# Tuning a nanobody against a Streptomyces DUF952 protein

The target is a DUF952 domain-containing protein from Streptomyces, and the sequence used here may be just one domain of it. The site combines a short N-terminal helix and the loop after it with a nearby strand, further loops and the C-terminal tail.

Target sequence: MIFHVVPLDDWLLAPDRPYSPRVLAEGGFIPCTAYESQALAIADTRFREAVGPVMTLMIDEHRLDARLRWEPSPQIYGRINRSAVAGMLEVERDHEGRALALAVWS

Starting nanobody: QVQLQESGGGLVQAGGSLRLSCAASGRTDNLLLMGWFRQAPGKEREFVAAVLLSGNRPYNADSVKGRFTISRDNAKNTVSLQMNSLKPEDTAVYYCAALYDNPEDGQFTWYWGQGTQVTVSS

Predicted complex (target, then binder):
Amino acid sequence: MIFHVVPLDDWLLAPDRPYSPRVLAEGGFIPCTAYESQALAIADTRFREAVGPVMTLMIDEHRLDARLRWEPSPQIYGRINRSAVAGMLEVERDHEGRALALAVWS
Amino acid sequence: QVQLQESGGGLVQAGGSLRLSCAASGRTDNLLLMGWFRQAPGKEREFVAAVLLSGNRPYNADSVKGRFTISRDNAKNTVSLQMNSLKPEDTAVYYCAALYDNPEDGQFTWYWGQGTQVTVSS
């Protein structure tokens, strides 16, 4: 299981297509984390100013169509097929946007 | 396994209002989100508004903020979209959508209605 932090708005864009974040177009790969704690840290440092819900995608690497490389963190070289997403965790944030926890989306 | 029935589309003049409705039936026990997307000819389907079902939290795309209001009747598994101050650029087929957390394979599945045409004339 690998993790990728995303604003909910971005995930909902073009839901009929494999997920293609802007970072893929800009850098040629999608940076992910091997651990939830690293995903939480990314949410805390890079998504403090995000408006609306911030999510962490739980990606099953065995369902992923795109090439995955470990350098040393997981990096996805292509779009993420929607069937590879096994779950979502909501980033719980305080009023200042600090990421406090990852919670089951309910 | 989830069926979505839309109603309420039509033709309206710019500045007018329409109310769309969508009812969900079938396996509705693991729905995470219900909402509306729209697609104009030659364009990709785009997000309009949704309710996060775990707290009836409405959520609007920036393009419709302040003009459209989504609401849900929890007892009926129905979402409605009140569209005010309509503009010609709101012309599209509007699709009801539901995001389902499938317990059998651990995958998210989108269910879609057949679409209802909204046409806003200038």

All structures and binding effects here are computational predictions, not experimental measurements. Residues are numbered sequentially along each chain, without an antibody numbering scheme.

In the starting model, nanobody L32, L33, L52 and L99 gather around the target's W105. Nanobody F37, F47, W110 and W112 cover target L12 and P15, while CDR3 residue F108 lies against the target's V85, G87 and M88. Salt bridges join nanobody E44, R45 and R57 to target R17, D16 and E90, respectively.

Each variant is compared with its parent, the best design up to that point. Substitutions are always in the nanobody.

## F108H

With F108H in CDR3, computed binding goes down. The parent's phenyl ring rests on target V85, G87 and M88, whereas the variant cannot be placed with confidence. Histidine keeps a flat ring but is smaller and more polar, which probably suits this nonpolar patch less well.

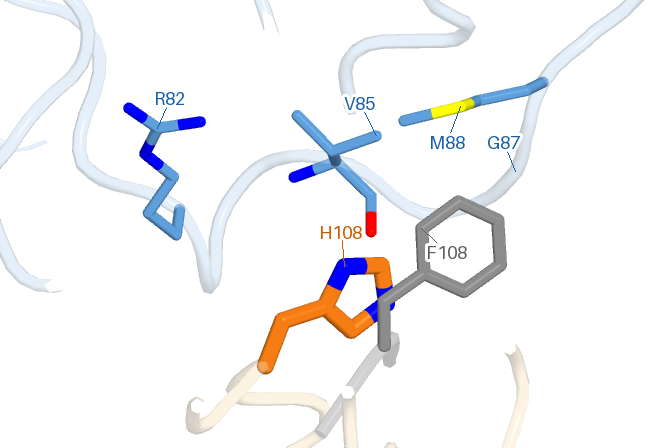
F108H near target R82, V85, G87 and M88, with the old side chain in gray, the new one in orange and target residues in blue. These views use one predicted model apiece and draw its polar contacts as dashes; the text goes by what most predictions agree on, which may be fewer bonds.

## F108S

Predicted affinity decreases sharply with F108S, and no reliable binding mode emerges. Serine removes the ring altogether, presumably leaving target V85 and M88 without their hydrophobic cover. The starting design remains the parent.

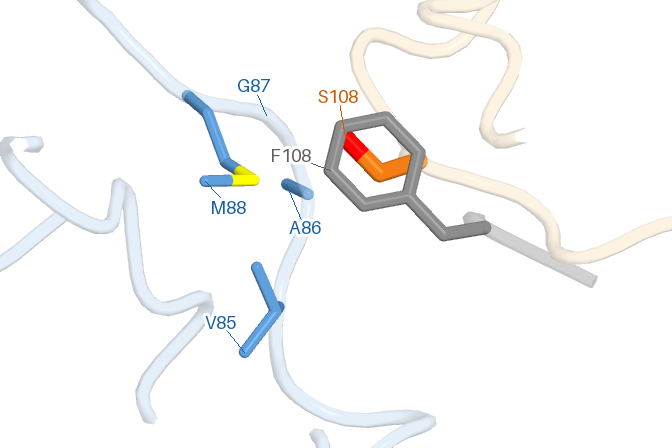
F108S with target V85, A86, G87 and M88.

## D105N

The CDR3 substitution D105N is predicted to weaken binding. Nanobody D105 makes a backbone hydrogen bond with target R63, and asparagine, which has nearly the same shape, ought to be able to keep it. Yet the variant's placement is uncertain, and the contacts do not explain why.

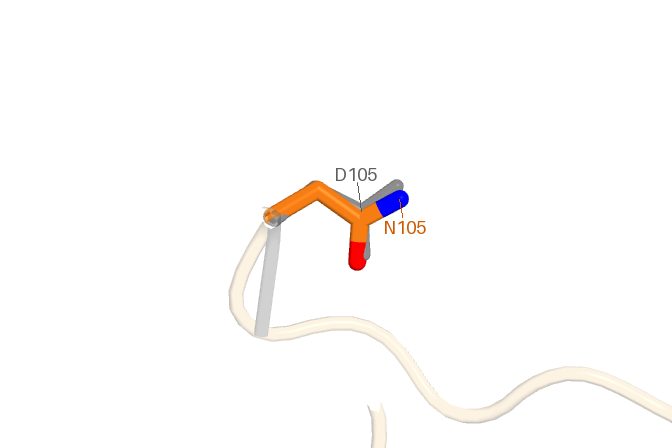
D105N, with no target residue close enough to be drawn.

## G106N

Computed binding goes up with G106N, also in CDR3. The glycine only grazes target R63, V85 and A86, while the asparagine gains a backbone hydrogen bond with R63. Replacing a flexible glycine may also help settle the loop. This variant becomes the parent.

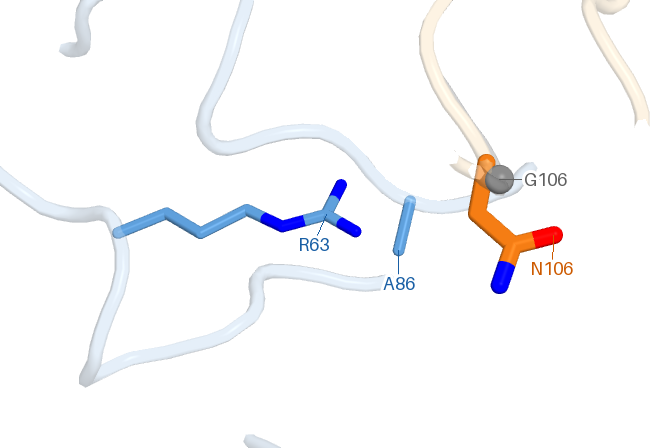
G106N beside target R63 and A86.

## N106D

N106D leaves predicted affinity essentially unchanged. Aspartate preserves the backbone hydrogen bond with target R63 and adds contact with A86. A negative charge near that arginine brings no evident benefit, which suggests that loop geometry matters more here. Asparagine stays.

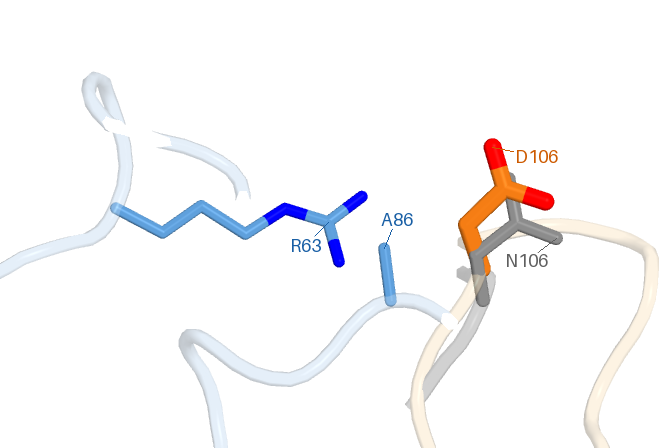
N106D beside target R63 and A86.

## N106W and F108Y

Together, N106W and F108Y are predicted to destabilize the complex greatly. In the parent, N106 bonds to target R63, and F108 touches target W11 as well as V85, G87 and M88. The variant has no dependable model. The bulky indole could crowd the loop, or the tyrosine hydroxyl could be awkward to bury, but the two effects cannot be separated.

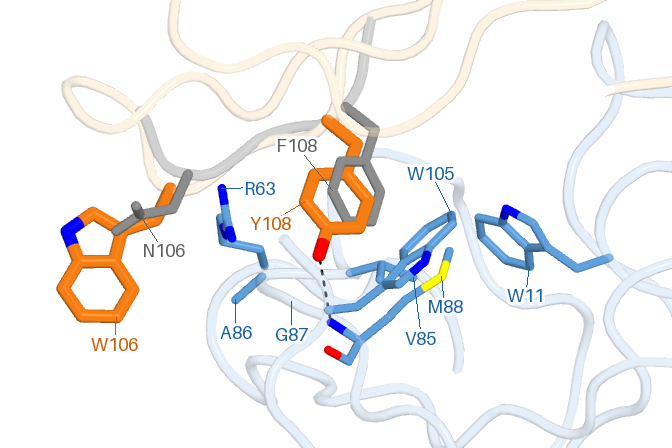
N106W and F108Y among target W11, R63, V85, A86, G87, M88 and W105.

## Y59W

Y59W, in CDR2, is far inferior by the score. The tyrosine hydrogen-bonds to target D9 and lies against D9, G52 and P53. With tryptophan, the arrangement becomes uncertain. Its broad, rigid ring may be unable to fit there while presenting a hydrogen-bond donor to D9.

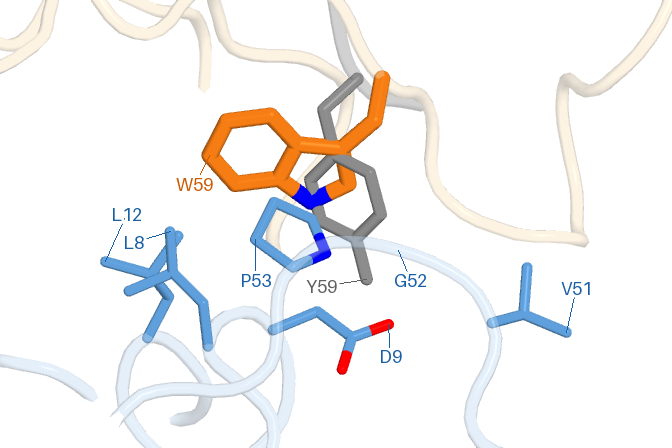
Y59W with target L8, D9, L12, V51, G52 and P53.

## Q107R

Computed binding goes down steeply with Q107R in CDR3. The glutamine's only steady partner is target S83, and the variant finds no convincing position. A longer, positive side chain near target R63 might be unfavorable, though the modest original contact hardly explains so large a loss.

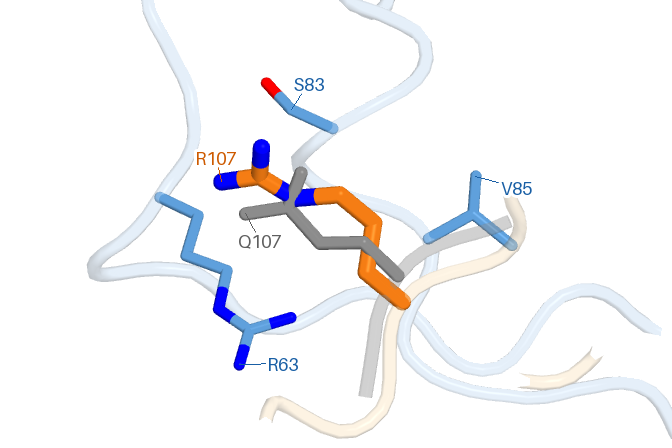
Q107R near target R63, S83 and V85.

## F108E

F108E is predicted to weaken binding severely, and the model no longer settles on a clear pose. A carboxylate replaces the ring that touches target W11, V85, G87 and M88. Burying that charge without a partner would probably be costly. The parent still carries G106N alone.

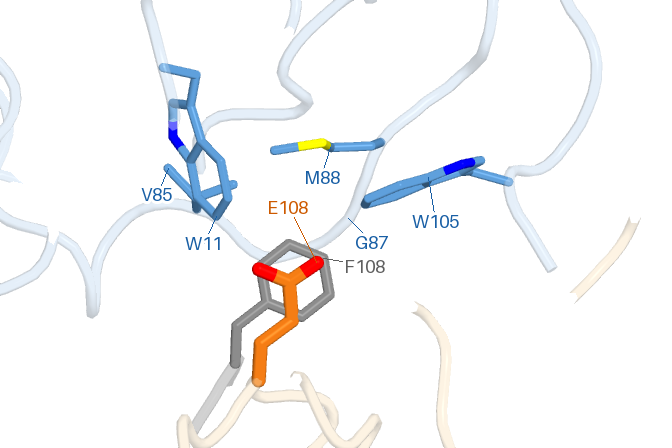
F108E, laid onto the parent's pose, with target W11, V85, G87, M88 and W105.

## L99Y

Predicted affinity increases with L99Y, near the start of CDR3. Leucine touches target W11 and W105. Tyrosine keeps the W105 contact, reaches M88 and hydrogen-bonds to W11, so it appears to offer both more nonpolar surface and a well-placed polar tip. Nanobody L52 loses contact with target P53, and F108 with target W11, but the balance is favorable and L99Y is carried forward.

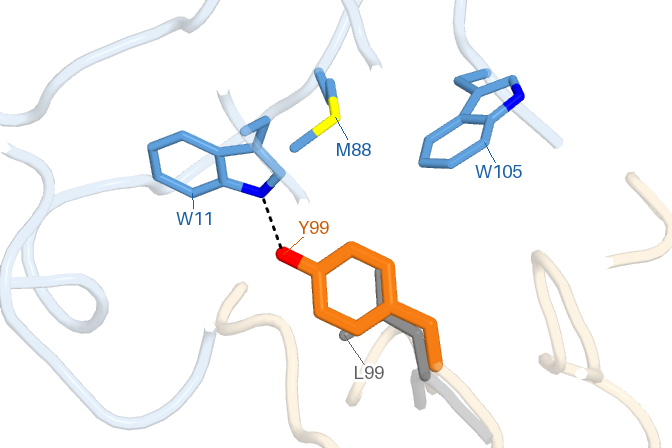
L99Y with target W11, M88 and W105.

## W110D

The CDR3 substitution W110D is inferior by the score. Tryptophan covers target L12 and P15, whereas the variant binds in a different pose, with the aspartate hydrogen-bonded to target Q38. Losing the large hydrophobic ring probably undermines the original arrangement, and the new polar contact does not make up for it.

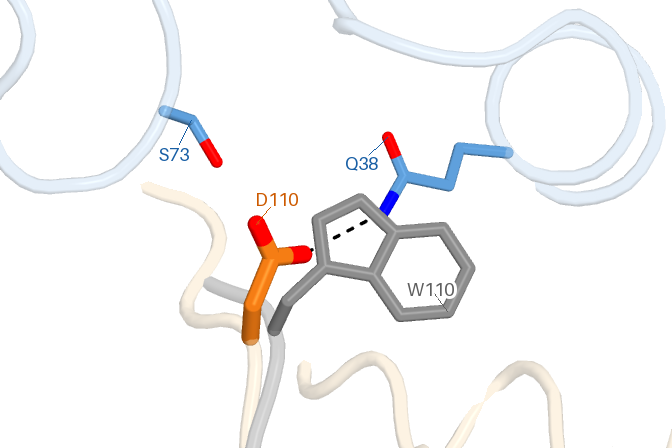
W110D with target Q38 and S73, the parent being laid onto the variant's pose.

## F108Q

With F108Q, predicted affinity decreases greatly. The phenylalanine's contacts with target V85, G87 and M88 give way to an unreliable model. Glutamine is neutral and fairly long, so charge and shortness alone cannot account for the losses at this position. The common thread seems to be removal of the nonpolar ring.

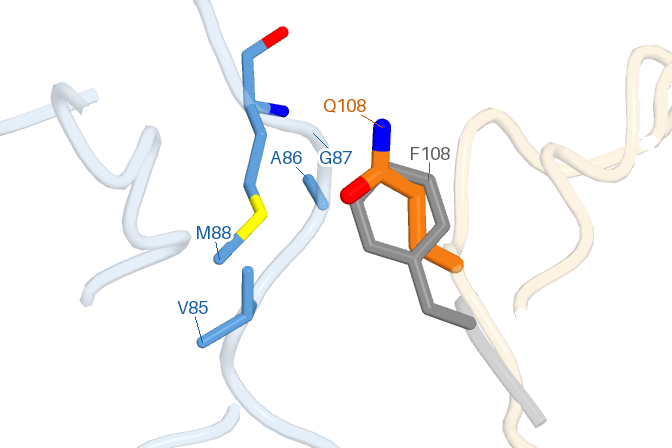
F108Q with target V85, A86, G87 and M88.

## L32F and Y99P

Combining L32F in CDR1 with Y99P sends computed binding far down, leaving no trustworthy pose. Both original residues touch target W105, and Y99 also engages W11 and M88. Proline cannot supply the tyrosine's hydrogen bond and may distort CDR3, while phenylalanine may crowd W105. Either or both could be responsible.

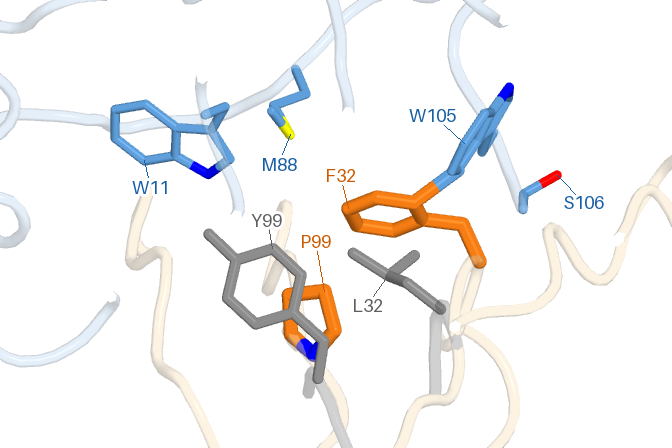
L32F and Y99P around target W11, M88, W105 and S106.

## D101N and P103I

The CDR3 pair D101N and P103I is predicted to stabilize the complex. Neither position touches the target consistently, before or after, and nanobody Q107 loses its contact with target S83, so the contacts do not explain the gain. Removing a charge and a proline may let the loop adopt a more suitable shape. Both are carried forward, with their individual contributions unknown.

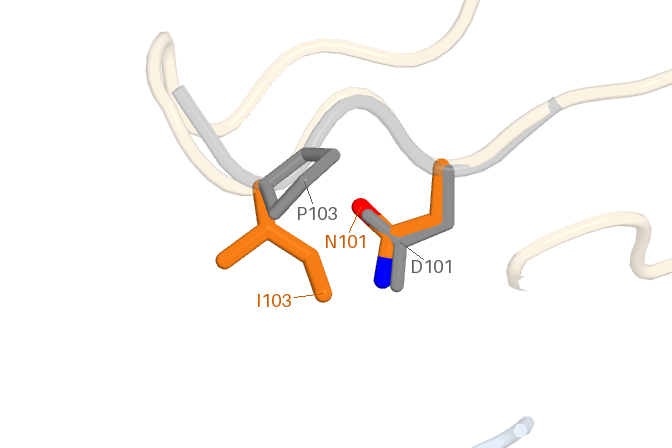
D101N and P103I, with no target residue close enough to be drawn.

## R57Y and N106K

Predicted affinity decreases when R57Y, in CDR2, is paired with N106K. Position 57 trades its salt bridge with target E90 for contact with G52 and P53. Lysine at 106 retains the backbone hydrogen bond with target R63 and the contact with A86. The lost salt bridge is a plausible cause, although a positive charge beside R63 could also contribute.

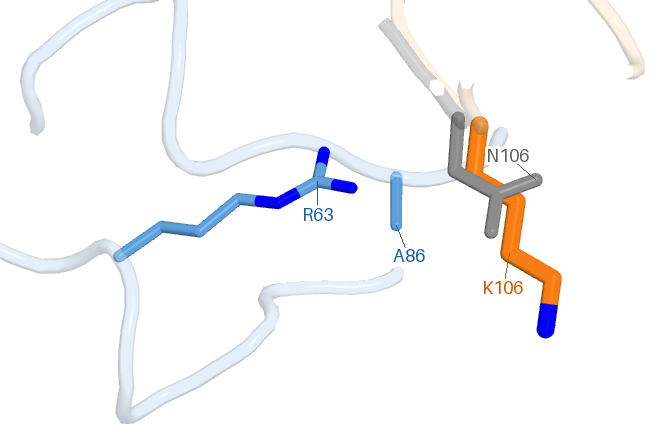
N106K beside target R63 and A86.

## L52W and Q107D

L52W in CDR2, together with Q107D, is predicted to weaken binding drastically. The parent's L52 nestles among target L8, P53 and W105, while Q107 only brushes target R63, S83 and V85. The variant cannot be positioned reliably. Tryptophan may overfill the leucine's space, but position 107 has already proved sensitive, so the cause remains open.

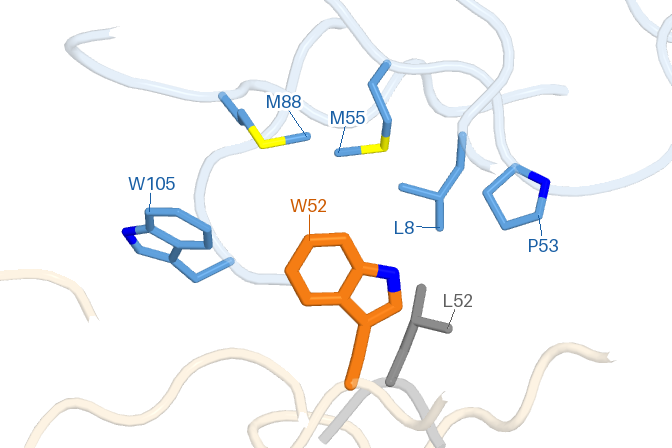
L52W among target L8, P53, M55, M88 and W105.

## Y59R

Y59R is predicted to strengthen binding. Arginine turns the tyrosine's hydrogen bond with target D9 into a salt bridge and keeps the contact with P53. Unlike tryptophan, it is slender, flexible and oppositely charged to D9, which probably explains the better fit.

The framework also draws closer. Nanobody R45 adds packing against target D16, and F47 gains both contact and a backbone-to-backbone hydrogen bond with target L13. This variant becomes the parent.

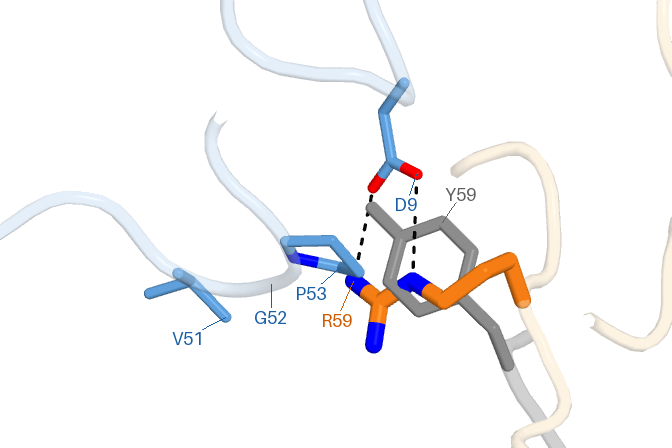
Y59R with target D9, V51, G52 and P53.

## D105Y

Computed binding holds about level with D105Y. The backbone hydrogen bond with target R63 survives a very different side chain, so the negative charge appears dispensable, at least in this parent. That leaves the earlier loss with asparagine unexplained. D105 is retained.

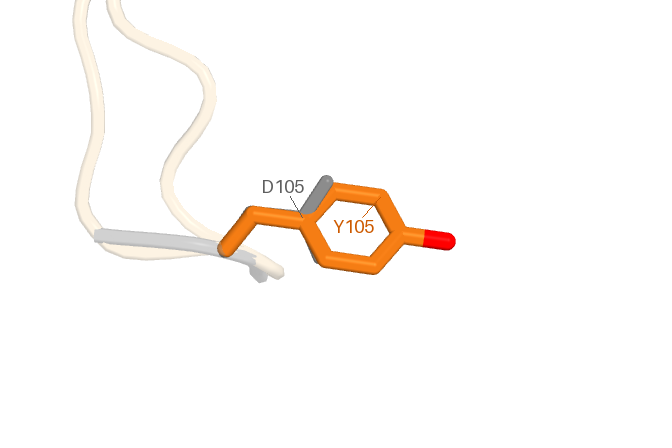
D105Y, with no target residue close enough to be drawn.

## The final design

The best design carries Y59R, L99Y, D101N, P103I and G106N. It is far superior to the starting nanobody by the score, and its interface is predicted with confidence.

Final nanobody: QVQLQESGGGLVQAGGSLRLSCAASGRTDNLLLMGWFRQAPGKEREFVAAVLLSGNRPRNADSVKGRFTISRDNAKNTVSLQMNSLKPEDTAVYYCAAYYNNIEDNQFTWYWGQGTQVTVSS

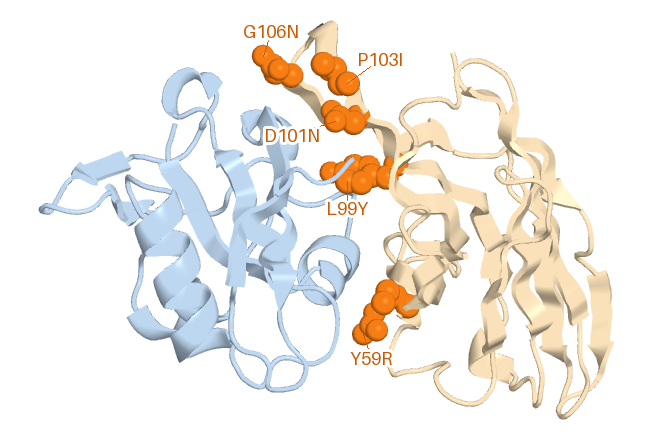
The whole final complex, with the target in pale blue, the nanobody in pale orange and side chains that differ from the start as orange spheres.

## What this target wants from a binder

The predictions favor a hydrophobic center with well-matched polar partners. Nanobody 108 is best as phenylalanine, against target V85, G87 and M88. Position 110 favors its tryptophan over target L12 and P15, and position 99 favors a tyrosine that touches target M88 and W105 while hydrogen-bonding to W11. Nanobody L32, L33 and L52 complete the cover around W105, and F37, F47 and W112 extend it along target L12, L13 and P15, though none of these is tested alone.

At the edges, the models favor complementary charge, most clearly arginine at 59 facing target D9. The final design also keeps the salt bridges from nanobody E44, R45 and R57 to target R17, D16 and E90. Near target R63, backbone hydrogen bonding seems to matter more than charge: asparagine or aspartate serves at 106, and aspartate or tyrosine at 105. N101 and I103 are favored as a pair, perhaps through loop shape.

The predictions argue against polar replacements for F108, aspartate at 110, tryptophan at 59, asparagine at 105 and arginine at 107. Extra bulk at 32, 52 or 106, proline at 99 and loss of R57 also call for caution, although each is seen only alongside another substitution.